A proline on a helix, next to a run of hydrophobic side chains, is the landmark of this site on the target, a STAS/SEC14 domain-containing protein from Flavobacteriaceae. The structures below are computed, and every effect on binding is a prediction model's verdict on the interface, with nothing measured.

Target sequence: MNPKKSYSPKFDFKFDKSTGILFKYYYGKISIETLITSWEENFNSDILKNDIKGFILDYTNASLEMDISEHLKIVQFYKSNLTIFGNYKIAVITNNPKDIVIPILVQSKDEGYASKPFSTIEGAIEWVLK

Starting minibinder: QQQQQQQQQQQVRERDDDDRRRGITVTITYEYTRDENGTLTETATITITIDDGIITVTLTKTEDGKVTLEYRDETRSQ

The two are predicted to dock like this:
Amino acid sequence: MNPKKSYSPKFDFKFDKSTGILFKYYYGKISIETLITSWEENFNSDILKNDIKGFILDYTNASLEMDISEHLKIVQFYKSNLTIFGNYKIAVITNNPKDIVIPILVQSKDEGYASKPFSTIEGAIEWVLK
Amino acid sequence: QQQQQQQQQQQVRERDDDDRRRGITVTITYEYTRDENGTLTETATITITIDDGIITVTLTKTEDGKVTLEYRDETRSQ
């Protein structure tokens, strides 16, 4: 929210009233810290007071700058916040092979939450709203 | 018209060295094909081996912008 020299946000959010989906758009190289910060901003704002039906994390303009082992930090973050993540599906959109590995690993450890990667926004919306 | 576009397989191998977790191996293999209209398709196969299980993800992109993603999860979940 506070830009620096040239404005280049790492992420922003938009709640879509027609679907009930909170869209989270990511830009550039996204570290684990940036991902967690983006969620913490949602927790500390009124955006989660909307009638949310699900979450879509859109990485089509981003790349993940994370070691493979850091998928465990994402798993732990979701499992530590099941009052939110246990009630909604979390779709991840990417069409870059290198960026699919961590989402797949996070999905493979889904106990208490539901997260799944997709290559299209249409497939993600359909799955999130089931 | 040069139709010397050959199908070739480029293998990109990535390996993550995590001394806390053994048995995670990632291989990404790229395959490129052209149809009779010259449209290029890139197929990336991501193979993730976790302990004794295998997850295979196929991500296909055509140069007209179509993207598909398929999963096959053969981990020890059953």

The binder lays a beta sheet across the target's Pro97, Ile100, Val101, Ile104 and Leu105, with one edge reaching the loop residues Asn95 and Ser119. Each round mutates the template, meaning the best design so far, and is compared with it.

Round 1 combines Ala44Val, Ile48Met and Lys61Leu. In the binder's third strand, Ala44 touches the target's Pro97 and Ile48 touches Val101 and Ile104, while Lys61 in the fourth hydrogen-bonds to the Asn95 backbone. The predicted effect on binding is unfavorable. No reliable pose emerges, and the blame could lie with any of the three.

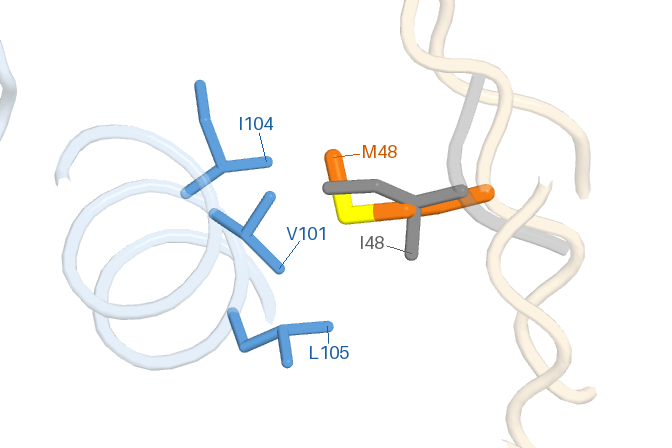
Ile48Met beside Val101, Ile104 and Leu105, with the old side chain gray, the new one orange and target residues blue. In every panel, a dashed line is a polar contact in that particular model; the description keeps to bonds found in a majority of the models.

Round 2 tries Asp17Glu, in a binder loop with no lasting target contact. Per the model, affinity probably stays put. Glu17 also finds no partner, so the longer acid seems to matter little, although light shifts elsewhere cost contacts with the target's Asn95 and Asn96.

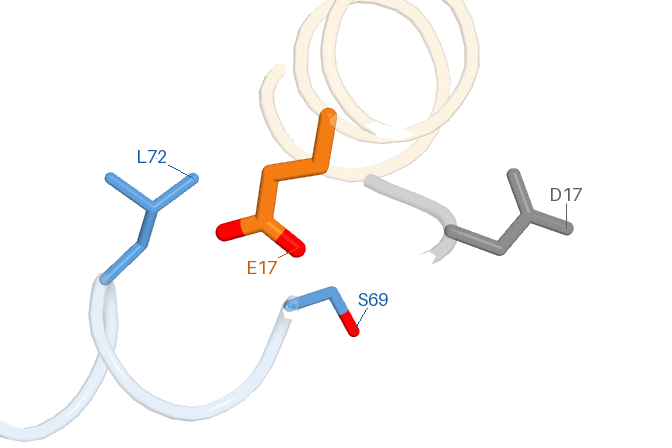
Asp17Glu, overlaid near the target's Ser69 and Leu72.

Round 3 makes Arg20Gln and Ile28Thr in the second strand. Arg20 has no regular partner, and Ile28 rests on the target's Pro97 and Lys98. Once both are introduced, the modelled interaction is about the same. Gln20 stays free and Thr28 only grazes Pro97, suggesting that full packing here is dispensable.

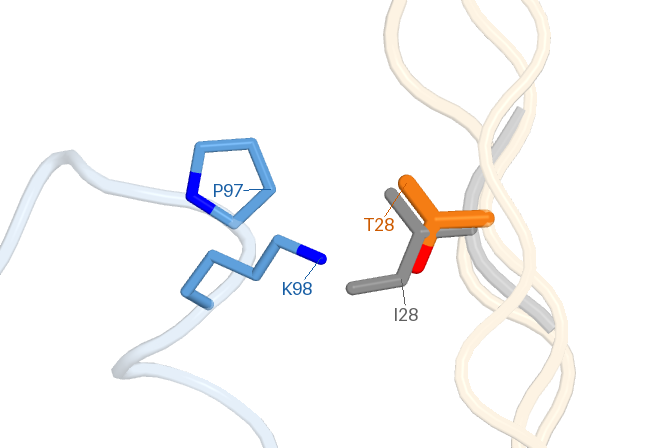
Ile28Thr beside the target's Pro97 and Lys98.

Round 4 takes Ala44Val alone, where the alanine methyl meets the target's Pro97. The computed result is unfavorable, with no dependable pose. A branched side chain probably lacks room against the rigid ring, which could be enough to explain round 1.

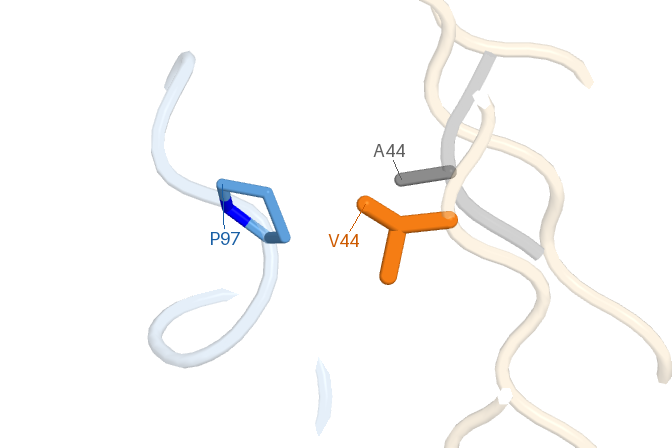
Ala44Val against the target's Pro97.

Round 5 pairs Asp16Tyr, at a first-strand position without steady contacts, with Ala44Asp over the target's Pro97. The model says affinity probably drops. It cannot place the binder confidently. A larger, charged group against proline is the likelier culprit, though the tyrosine is not tested separately.

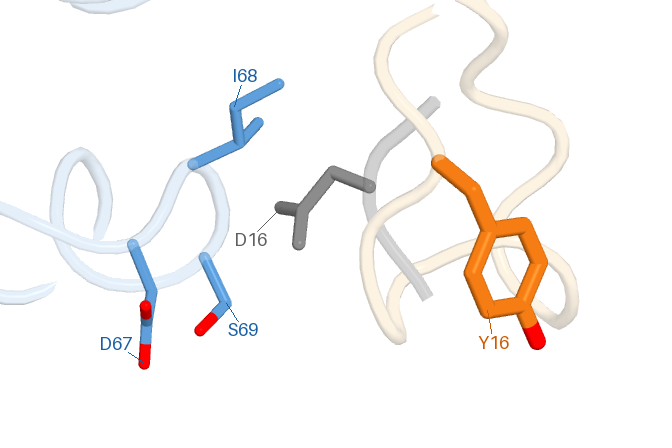
Asp16Tyr, overlaid on the earlier pose near the target's Asp67, Ile68 and Ser69.

Round 6 is Val67Ser, in the fifth strand, where valine leans on the target's Asn95 and Ser119. With it in place, the predicted interaction strengthens. Ser67 hydrogen-bonds to the backbone and side chain of Ser119, and the binder's Leu59 replaces Ile46 against Ile100. A hydroxyl apparently suits this polar loop better than methyl groups do. This becomes the template.

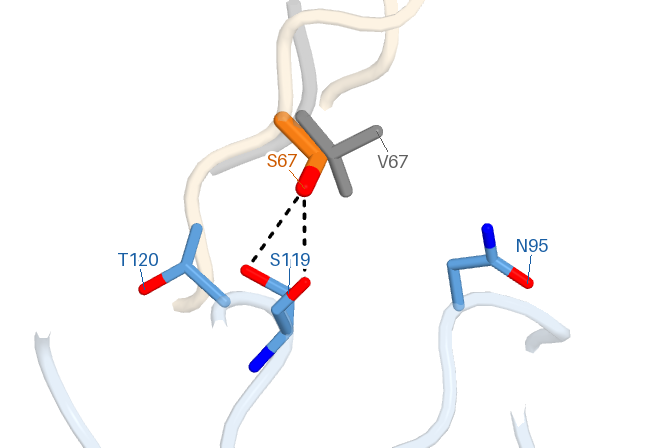
Val67Ser among the target's Asn95, Ser119 and Thr120.

Round 7 is Lys61Gln, replacing the lysine that packs against the target's Asn95 and bonds to its backbone. The prediction for binding is favorable, and the mutation is kept. Gln61 makes the same contacts, so they do not explain the gain. A shorter, neutral donor may simply cost less to hold in place.

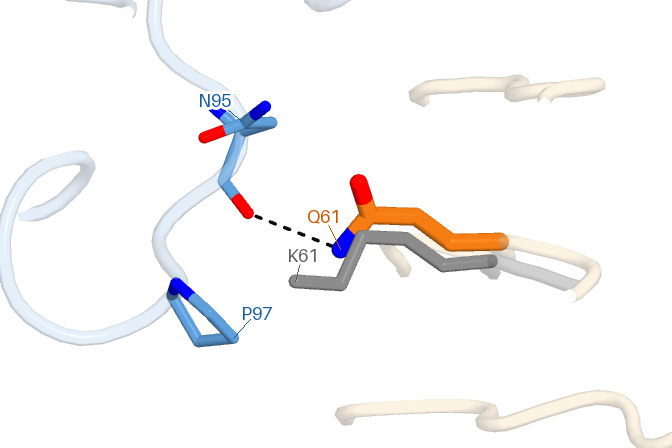
Lys61Gln near the target's Asn95 and Pro97.

Round 8 combines Gln61Asp, at that Asn95 contact, with Leu69Tyr in the fifth strand, where leucine touches the target's Ile100, Phe118 and Ser119. According to the model, affinity probably falls sharply. No convincing pose remains. Aspartate's side chain cannot donate a hydrogen bond and tyrosine may crowd the leucine's space, so either could be responsible.

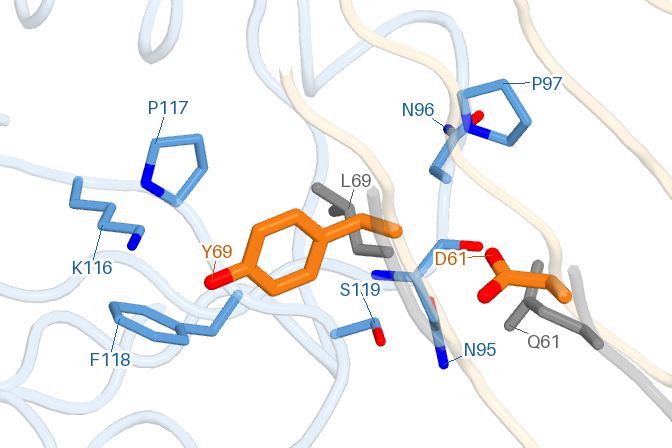
Leu69Tyr and Gln61Asp, overlaid on the earlier pose by the target's Asn95 to Pro97 and Lys116 to Ser119.

Round 9 brings Ala44Leu over the target's Pro97 and Ile55Ala in the fourth strand, where isoleucine meets Ile104. Once they go in, the computed interaction weakens greatly. The pose is uncertain, plausibly from crowding at one spot, a cavity at the other, or both.

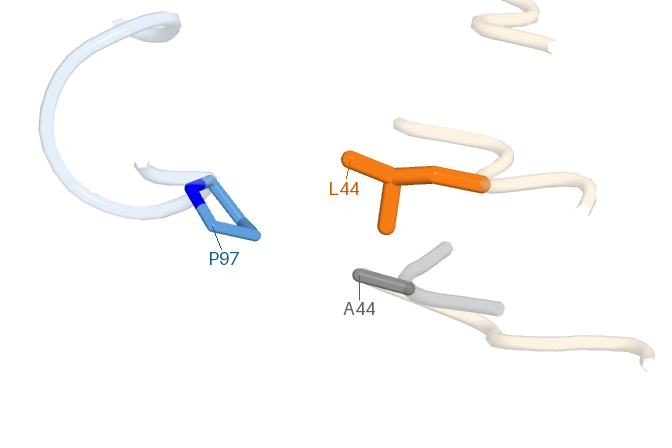
Ala44Leu against the target's Pro97.

Round 10 makes Ile24Val, Ala44Val and Leu59Phe. Ile24, in the second strand, touches the target's Ile68, Ala44 faces Pro97, and fourth-strand Leu59 covers Asn95, Pro97 and Ile100. The predicted effect is strongly unfavorable, without a trustworthy pose. Ala44Val already hurts alone, so the other two cannot be judged individually.

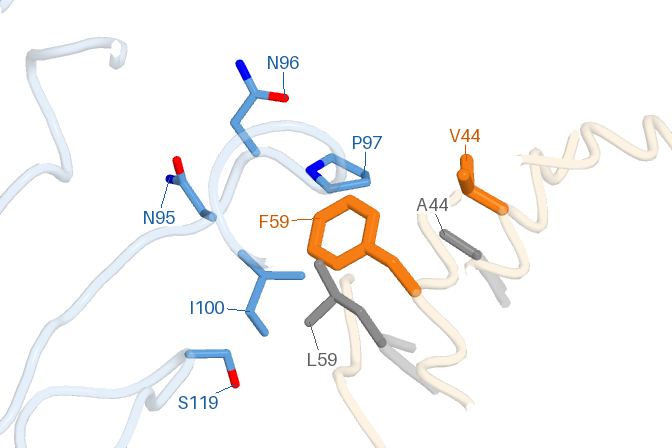
Leu59Phe and Ala44Val around the target's Asn95, Pro97 and Ile100.

Round 11 tests Ile24Arg, replacing the isoleucine that rests on the target's Ile68. Per the model, it probably lowers affinity a great deal. The binder has no well-defined placement, presumably because a long, charged side chain is a poor partner for this hydrophobic patch.

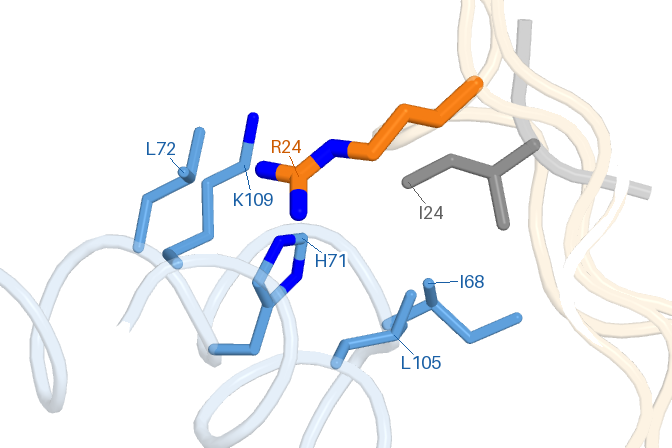
Ile24Arg, overlaid on the earlier pose among the target's Ile68, His71, Leu72, Leu105 and Lys109.

Round 12 is Asp18Glu, at a loop position with no stable target contact. After the swap, the modelled interaction persists much as before. Glu18 engages nothing either, which fits a conservative change away from the interface.

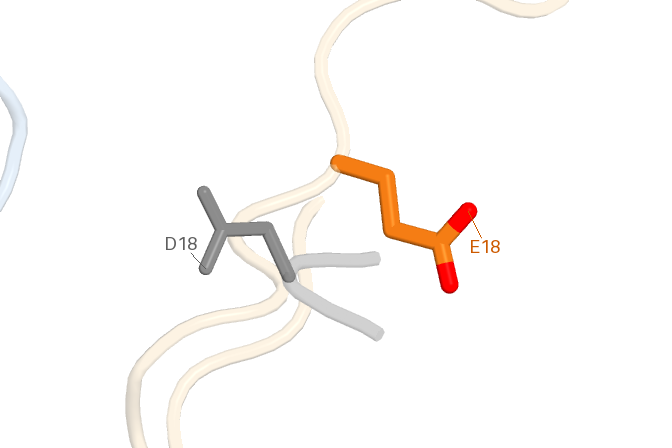
Asp18Glu in an overlay, with no target residue close enough to draw.

Round 13 combines Gly23Thr, Ile50Glu and Tyr71Gln. Gly23 in the second strand has no steady partner, Ile50 in the third just brushes the target's Leu105, and Tyr71 in the fifth lies against Ile104 and Lys116. Computationally the set is favorable, and it becomes the template. Glu50 forms a salt bridge with Lys109, Gln71 keeps Ile104 while hydrogen-bonding to Gln107, and Thr23 remains free. The binder's Val12 and Glu14 also reach Ile68 and Ser69. Polar pairing at the rim probably helps, and threonine may steady the strand, but the credit cannot be divided.

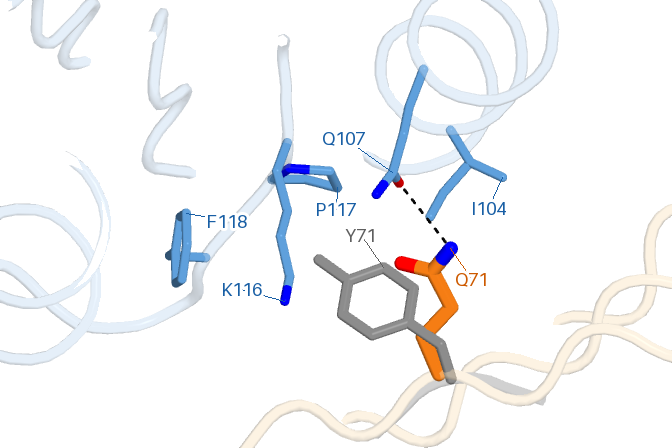
Tyr71Gln near the target's Ile104, Gln107 and Lys116.

Round 14 tries Leu59Met, where leucine covers the target's Asn95, Pro97 and Ile100. The model suggests little change in affinity. Met59 covers the same residues, as a flexible hydrophobe of similar size might. The binder's Ile46 regains Ile100, while Gln61 loses its hydrogen bond and Leu69 leaves Ser119. The template keeps leucine.

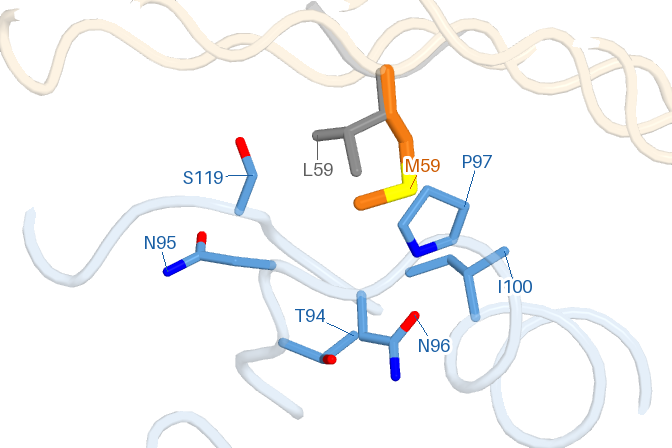
Leu59Met beside the target's Asn95, Pro97 and Ile100.

Round 15 makes Gln8Glu, Asp17Glu and Leu59His. First-strand Gln8 skims the target's Lys98, Asp17 is free, and Leu59 sits on Asn95, Pro97 and Ile100. Once these are introduced, the predicted interaction weakens. Glu8 gains a salt bridge with Lys98, but His59 loses Asn95, Ile28 leaves Pro97, and Gln61's hydrogen bond goes. That bond also vanished harmlessly with methionine, so I suspect the polar ring on a largely nonpolar surface, though it is not isolated.

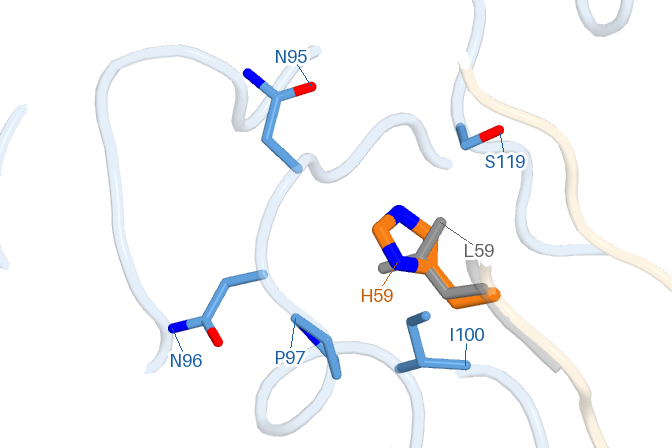
Leu59His beside the target's Asn95, Pro97 and Ile100.

Round 16 pairs Glu42Gln, a third-strand position in marginal contact with the target's Pro97, with Gly53Lys, a fourth-strand position without a regular partner. The predicted effect is favorable, and both are kept. Gln42 still only grazes Pro97, while Lys53 hydrogen-bonds to the Ser108 backbone. That bond is a plausible cause, although removing Glu42's charge could contribute.

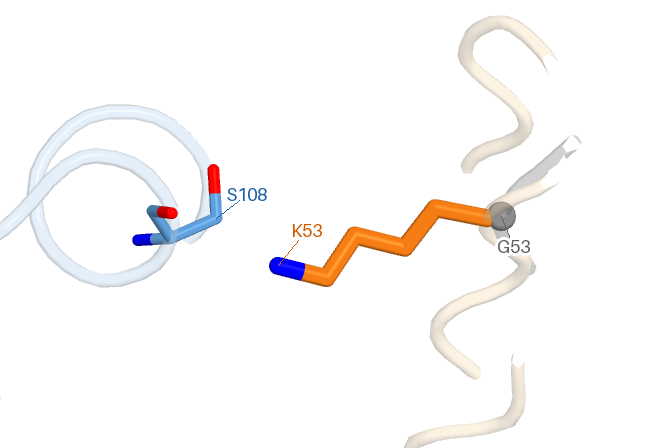
Gly53Lys next to the target's Ser108.

The best design carries Gly23Thr, Glu42Gln, Ile50Glu, Gly53Lys, Lys61Gln, Val67Ser and Tyr71Gln. It is predicted to be far better than the start, with a confidently modelled interface.

Final sequence: QQQQQQQQQQQVRERDDDDRRRTITVTITYEYTRDENGTLTQTATITITEDDKIITVTLTQTEDGKSTLEQRDETRSQ

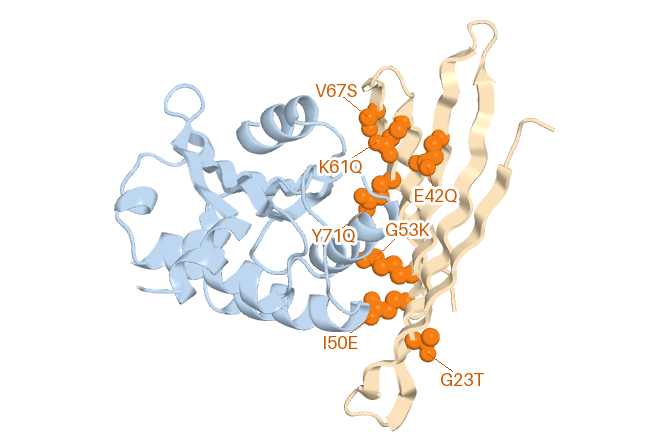
The final complex, with the target pale blue, the binder pale orange and side chains that differ from the start as orange spheres.

For this target, the predictions favor a close-fitting hydrophobic center with a polar rim. In the center, the binder wants a small alanine at 44 against Pro97, isoleucine at 24 against Ile68 and Leu105, and leucine or methionine at 59. Val26, Ile48, Ile55, Val57 and Leu69 complete the cover over Ile100, Val101 and Ile104, though none is tested alone. At the rim, the best-supported choices are Ser67 for the target's Ser119 and Gln61 for the Asn95 backbone. Glu50 for Lys109, Gln71 for Gln107 and Lys53 for Ser108 are favored as parts of combinations. The predictions argue against anything larger than alanine at 44 and against arginine at 24, and more tentatively against rings at 59 or 69, aspartate at 61 and alanine at 55.